A glycine in a loop just past the end of a helix marks this site on the target, a DUF3173 family protein from Gemella. The starting antibody Fv reaches it with both CDR3 loops, hydrogen-bonds to the surrounding backbone and covers the nearby hydrophobic side chains. Every structure here, like every gain, loss or tie, is a computational estimate rather than a measurement.

Target sequence: MITITYKDVMHLGFPKHTARSVIKQAKVQLVNRGYTIYENNRIGTVPKEIVEEILGLKFPIQEDIA

Starting Fv: VH: QVQLVQSGAEVKKPGASVKVSCKASGYTFTNHHIHWVRQAPGQGLEWVGWIHPFFGIDFYAQKFRGRVTMTRDTSISTAYMELSRLRSDDTAVYYCARLLPSTTKYYDGFDPWGRGTLVTVSS VL: QAVLTQPPSVSGAPGQRVTISCTGSSSFIGGYYSVHWYQQLPGTAPKLLIYENNKRPSGVPDRFSGSKSGTSASLAITGLQAEDEADYYCQSRDSSTGSIVFGGGTQLTVL

Backbone model:
């Protein structure tokens, strides 16, 4: 499974504070699903699929984003 | 059965603000983005932005950043778009539309659309 | 919005076939995102006509079809009818920004 950070969200055109909020909300959802490792504030990567659900879009191949 | 009902027409002076509402029915409001698209008289469709009603996360086209705010009230299944510092070229019909649920993991088409809200900006 | 290019107008007689093109860069048509088509009858909201390049929602006749190849997408209308007189828009998403983009629209006149 490909993982993403707030920087990947920013590459889509989101401001930094929104991109960080998206990652935070993704971690909240993962904790609610039983993945308690995401309670760790130092973890800054999440599976792309939950971010895609929040944003209503699909991440293309990495070079297409850039 | 699935429908989006928009607020009525508005007439505004330059420099004012307008807030358009979009009430959803027939589906789970919090599960789908609401997008806003406008159409100036005799012109094509122009995307304004979206809000995710569950998370409250929004995203705006670059042209509208700093002037548009999208909000929602989940208790009444209603999305809002507010556009400030209006000018005459903001005269348009403003549509809300629901982002389609994905069947292939590509979330980018719209159904249904509201009937539109005419906003007229004139001195 | 100049990123997806459509002809400004097309025309055809009843019973004929017309096509409407939608051309963009690889970040639109040739990328991962599908092309969708909308019909807008005079004085009404747009209506989803074709989604995911070539799929028809329930209630859309099979004389409407869509295709995508390379950096181009096409809407075809066969058996042209007077009620088809409308504006048609293609729509996709810019893969570099995630922004929604509409073509400039095509006015179809039935002669």

Numbering runs sequentially along each chain and follows no antibody scheme.

## Step 1

Heavy-chain H52→Q + heavy-chain Y107→F + light-chain Y32→F alters residues that touch target I54, G56 to K58, and P60 and I61, respectively. Compared with the running best, here the starting design, the variant shows a large loss of predicted affinity. It cannot be placed reliably on the target, so the effects of losing the imidazole and the hydroxyls remain unresolved.

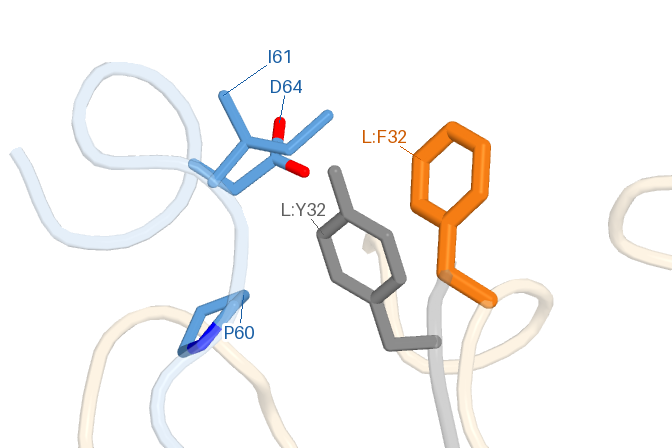
Light-chain Y32→F is overlaid on the earlier pose near target P60, I61 and D64, with the old side chain gray, the new one orange and target residues blue. The close-ups each come from a single predicted structure, whose polar contacts are dashed; only those that persist from model to model count as bonds in the text.

## Step 2

Heavy-chain F59→P replaces a CDR-H2 ring resting on target F14. Benchmarked against the running best, the variant ranks far lower for predicted binding. No dependable complex emerges. Proline removes the aromatic contact and a backbone NH, so it may also disturb the local fold.

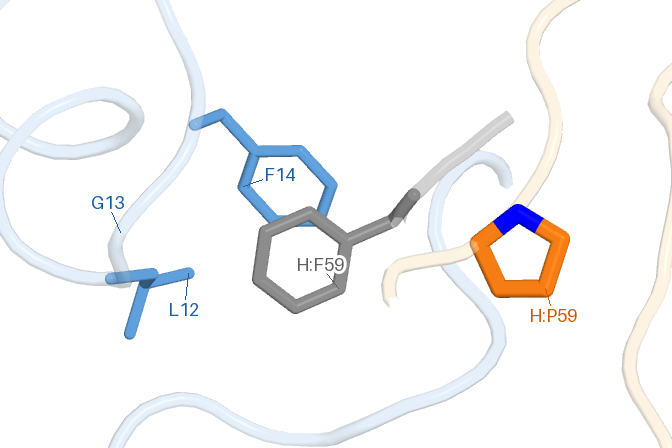
Heavy-chain F59→P is shown with target L12, G13 and F14.

## Step 3

Light-chain R93→I removes a CDR-L3 arginine that hydrogen-bonds to the target G56 backbone and lies against L57. The variant is modelled as equivalent to the running best and is not kept. Isoleucine only grazes target L57, which suggests the arginine's contacts bring little net benefit.

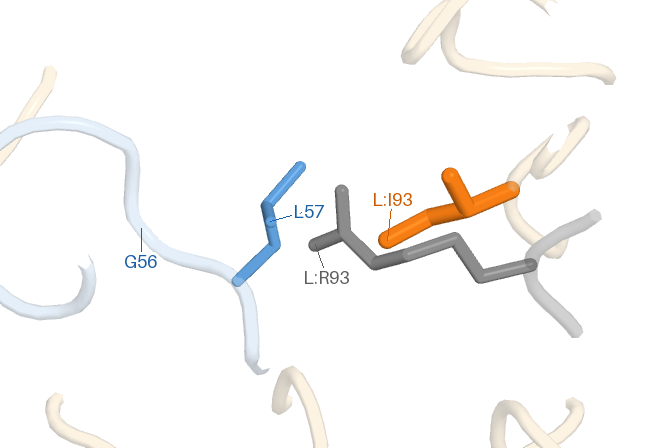
Light-chain R93→I is shown with target G56 and L57.

## Step 4

Heavy-chain I57→W enlarges a CDR-H2 residue that meets helical target V22. In a word, the prediction is worse, and by a wide margin. The binding position becomes uncertain, plausibly because an indole is too bulky to fit against this helix.

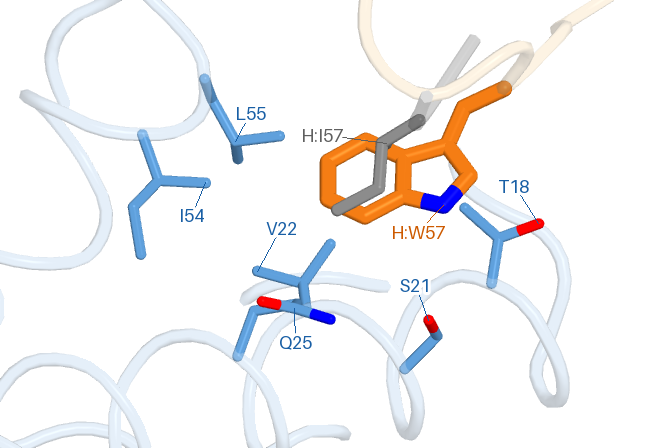
Heavy-chain I57→W is shown among target S21, V22, Q25 and I54.

## Step 5

Heavy-chain F54→R changes a CDR-H2 ring that just brushes target Q29. The short version: binding is predicted to improve, and this becomes the running best. Arginine makes only glancing contact with target Q29 and E53, though its positive charge may suit the nearby glutamate.

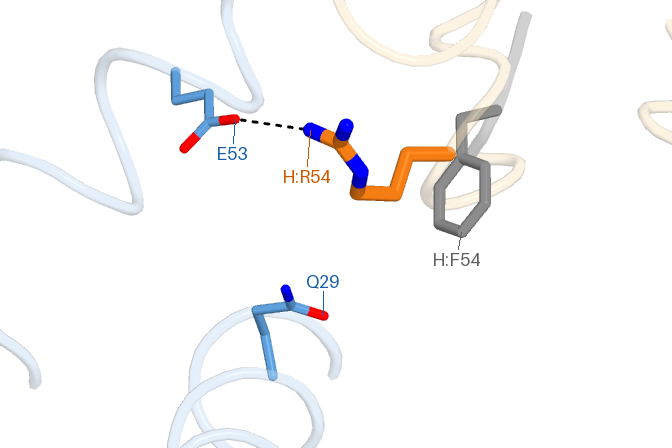
Heavy-chain F54→R is shown with target Q29 and E53.

## Step 6

Light-chain R93→F replaces an arginine that now simply leans on target L57. Compared with the running best, this binder shows a large gain in predicted affinity and is carried forward. The ring meets target F14 as well as L57, and light-chain S95 gains a backbone hydrogen bond with target G13. Heavy-chain F55 trades target Q25 for E53. A phenyl ring probably spans a hydrophobic patch that the shorter isoleucine hardly reaches.

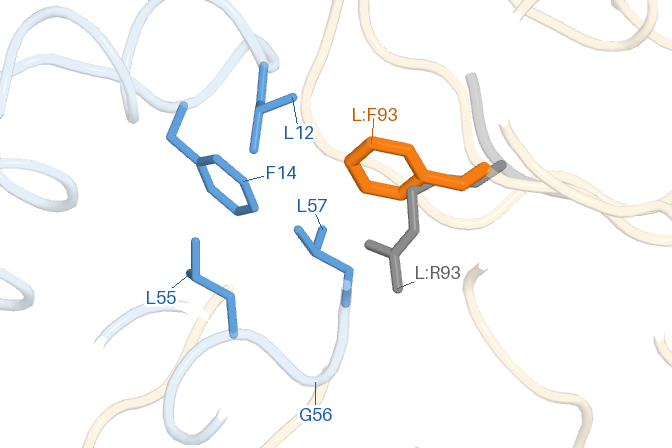
Light-chain R93→F is shown with target L12, F14 and L55 to L57.

## Step 7

Heavy-chain K105→G strips away a CDR-H3 side chain lying against target K58. Benchmarked against the running best, it ranks about equally for computed binding and is set aside. Glycine scarcely reaches target K58, but heavy-chain Y106 picks up that contact, perhaps compensating.

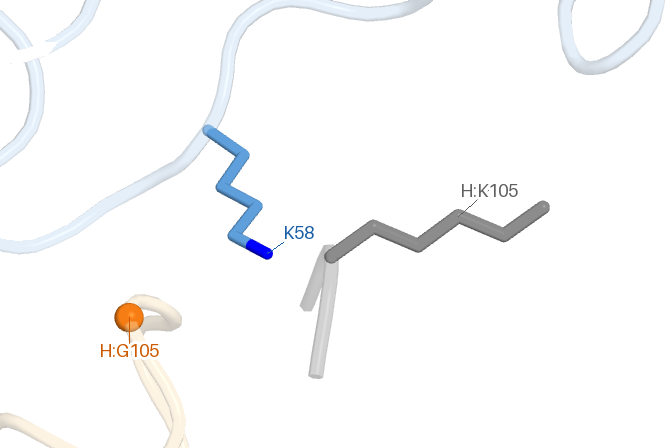
Heavy-chain K105→G is shown beside target K58, with the old binder overlaid on the new pose.

## Step 8

Heavy-chain R54→G + heavy-chain F55→I + light-chain Y32→N removes an arginine now salt-bridged to target E53, a ring on target Q29, E53 and I54, and a ring on target P60. The variant is modelled as a severely compromised binder, with no trustworthy placement. The smaller side chains may cover too little surface, but no single mutation can be blamed.

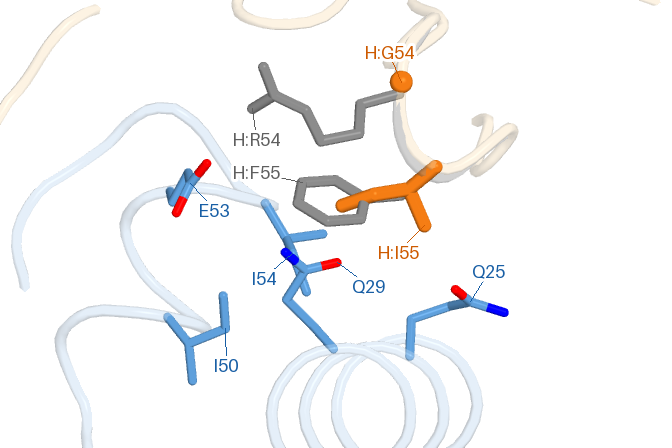
Heavy-chain R54→G + F55→I is overlaid on the earlier pose near target Q25, Q29, E53 and I54.

## Step 9

Heavy-chain W50→I + heavy-chain F59→T + light-chain Y32→H changes aromatics that contact target L55, F14 and P15, and P60, respectively. Summed up, the prediction is much worse. The complex is too uncertain to read, although shrinking these residues together likely sacrifices hydrophobic packing.

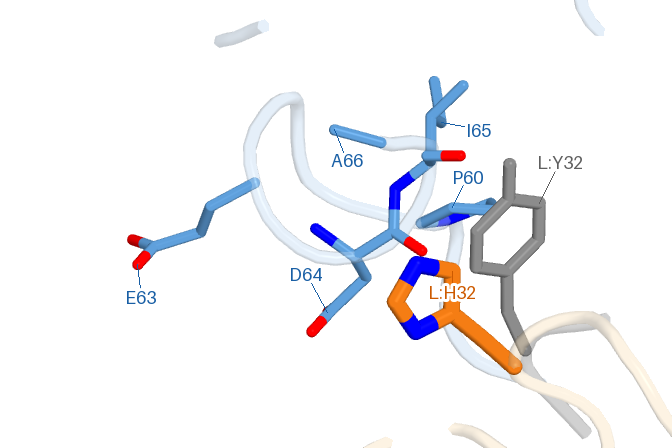
Light-chain Y32→H is overlaid on the earlier pose near target P60 and E63 to A66.

## Step 10

In heavy-chain K105→S + light-chain I29→R + light-chain F93→W, the old lysine touches target K58, the isoleucine has no lasting target contact, and the phenylalanine meets target F14 and L57. In short, weaker binding is expected. Tryptophan adds target L12, serine skims K58, arginine stays clear, and heavy-chain Y106 gains target L57 and K58. These extra contacts do not explain the decline.

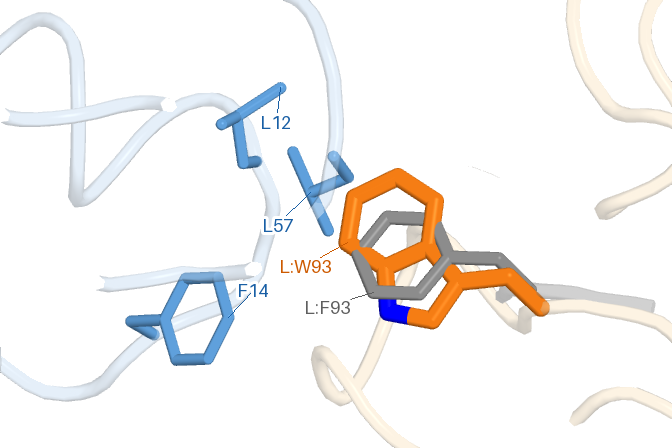
Light-chain F93→W is shown with target L12, F14 and L57.

## Step 11

Heavy-chain W50→Y + heavy-chain I57→M + light-chain D94→E changes the indole on target L55, the isoleucine nestled among target S21, V22, Q25 and I54, and an aspartate brushing target L12. Relative to the running best, predicted affinity falls sharply. No reliable structure results. The swaps are chemically conservative, so exact shape may matter at one or more of these positions.

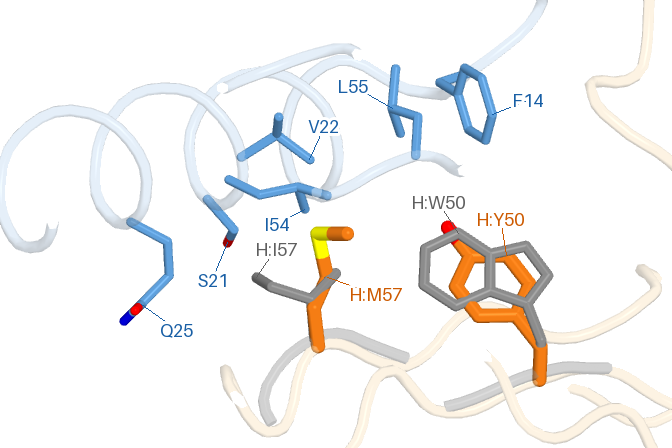
Heavy-chain W50→Y + I57→M is overlaid on the earlier pose near target F14, V22, I54 and L55.

## Step 12

Heavy-chain H33→Q + heavy-chain K105→G + light-chain S95→T alters a CDR-H1 histidine that bonds to the target I54 backbone and touches L55, the lysine on target K58, and the serine bonded to target G13. The variant ranks level with the running best for predicted binding and is not adopted. Glutamine hydrogen-bonds to the backbone of target I54 and L55, glycine pairs with the K58 backbone, and threonine keeps the G13 bond. Preserved backbone bonding may account for the tie.

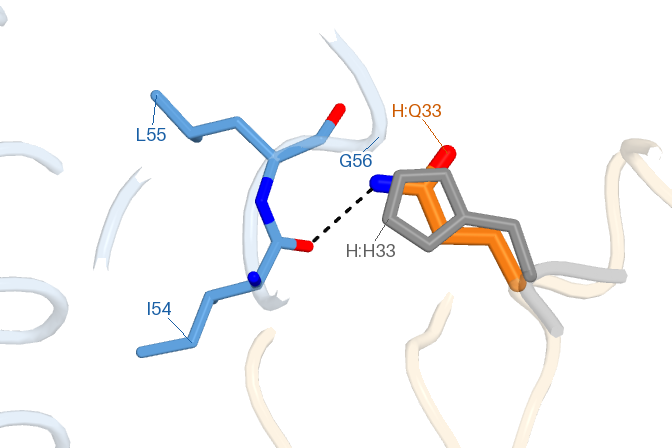
Heavy-chain H33→Q is shown with target I54, L55 and G56.

## Step 13

Light-chain D94→I replaces the CDR-L3 aspartate at the fringe of target L12. The variant behaves as a poorer binder in the prediction. Isoleucine is just as marginal against target L12, and heavy-chain F55 regains target Q25. The contacts offer no explanation; aspartate may support the loop's shape.

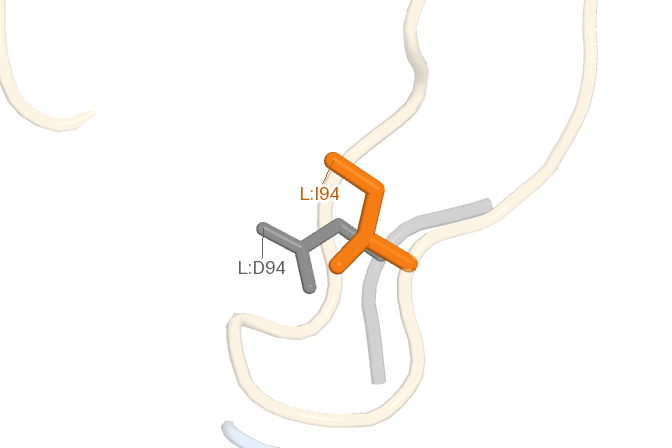
Light-chain D94→I is shown with no target residue close enough to draw.

## Step 14

Heavy-chain R54→F + K105→G + D108→G restores the starting phenylalanine in place of the salt bridge to target E53, removes the lysine on target K58, and drops a CDR-H3 aspartate with no persistent target contact. In a word, the prediction is better, and the variant becomes the running best.

Phenylalanine rests on target Q29, while neither glycine holds a contact. Heavy-chain H33 and H52 gain hydrogen bonds to the backbone of target L55 and E53, respectively, and heavy-chain Y106 reaches target L12. Light-chain Y33 loses its bond to target K58, and light-chain F93 leaves target F14 and L57. The glycines may let CDR-H3 settle differently, but the credit belongs to the combination.

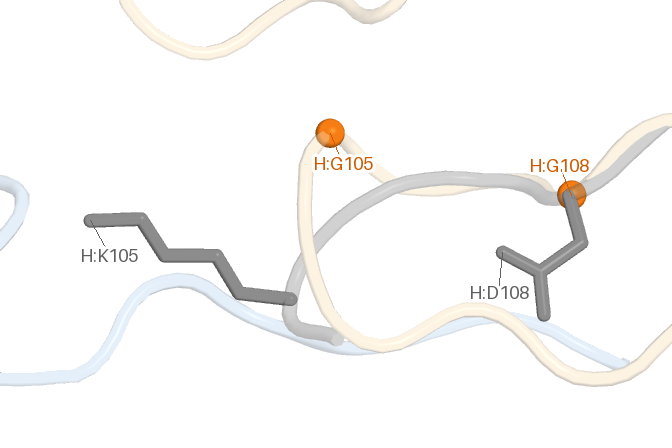
Heavy-chain K105→G + D108→G is shown with the old binder overlaid on the new pose and no target residue close enough to draw.

## Step 15

Heavy-chain H33→Q + heavy-chain F54→R + light-chain Y32→R changes the histidine on target I54 to G56, the ring on target Q29, and a tyrosine that bonds to the backbone of target K58 and F59 while also touching P60 and D64. The short version: far worse predicted binding. Glutamine keeps the backbone bonds but loses the packing, heavy-chain R54 forms a salt bridge with target E53, and light-chain R32 retains only target P60. Losing the tyrosine is a plausible cause, since the other mutations are tolerated in earlier backgrounds, but it is not isolated.

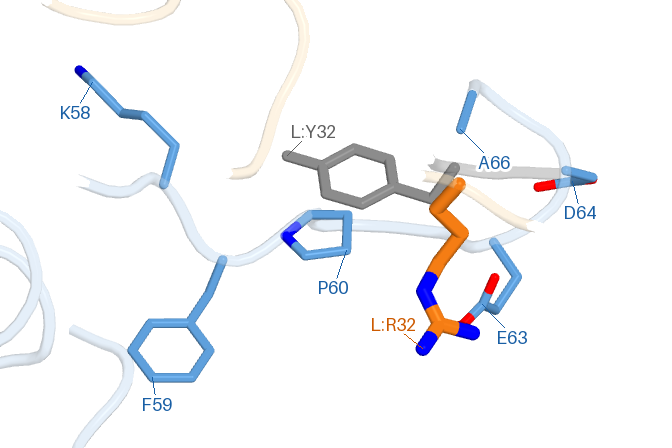
Light-chain Y32→R is shown with target K58, F59, P60 and D64.

## What the predictions favor

The best design comes from step 14 and ranks far above the start for predicted binding. It differs by heavy-chain K105→G + heavy-chain D108→G + light-chain R93→F, and its interface is confidently modelled.

Final Fv: VH: QVQLVQSGAEVKKPGASVKVSCKASGYTFTNHHIHWVRQAPGQGLEWVGWIHPFFGIDFYAQKFRGRVTMTRDTSISTAYMELSRLRSDDTAVYYCARLLPSTTGYYGGFDPWGRGTLVTVSS VL: QAVLTQPPSVSGAPGQRVTISCTGSSSFIGGYYSVHWYQQLPGTAPKLLIYENNKRPSGVPDRFSGSKSGTSASLAITGLQAEDEADYYCQSFDSSTGSIVFGGGTQLTVL

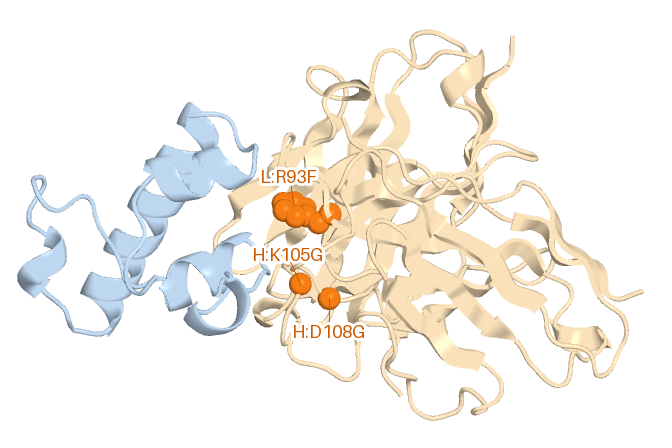
The final complex shows the target in pale blue, the binder in pale orange and the side chains that differ from the start as orange spheres.

The predictions favor hydrogen bonds to the target backbone from E53 to F59, supplied by heavy-chain H33, H52, Y106 and Y107 and light-chain Y32. Hydrophobic side chains surround these bonds: heavy-chain W50 on target L55, heavy-chain F55 and I57 around target I54, and heavy-chain F59 on target F14. The clearest single gain is phenylalanine at light-chain 93. Heavy-chain 54 accommodates arginine or phenylalanine depending on context, and glycine suits heavy-chain 105 and 108 in the final combination.

The predictions disfavor tryptophan at heavy-chain 57, proline at heavy-chain 59 and isoleucine at light-chain 94. Replacing heavy-chain W50 or light-chain Y32 also looks best avoided, although that evidence comes only from combined mutations.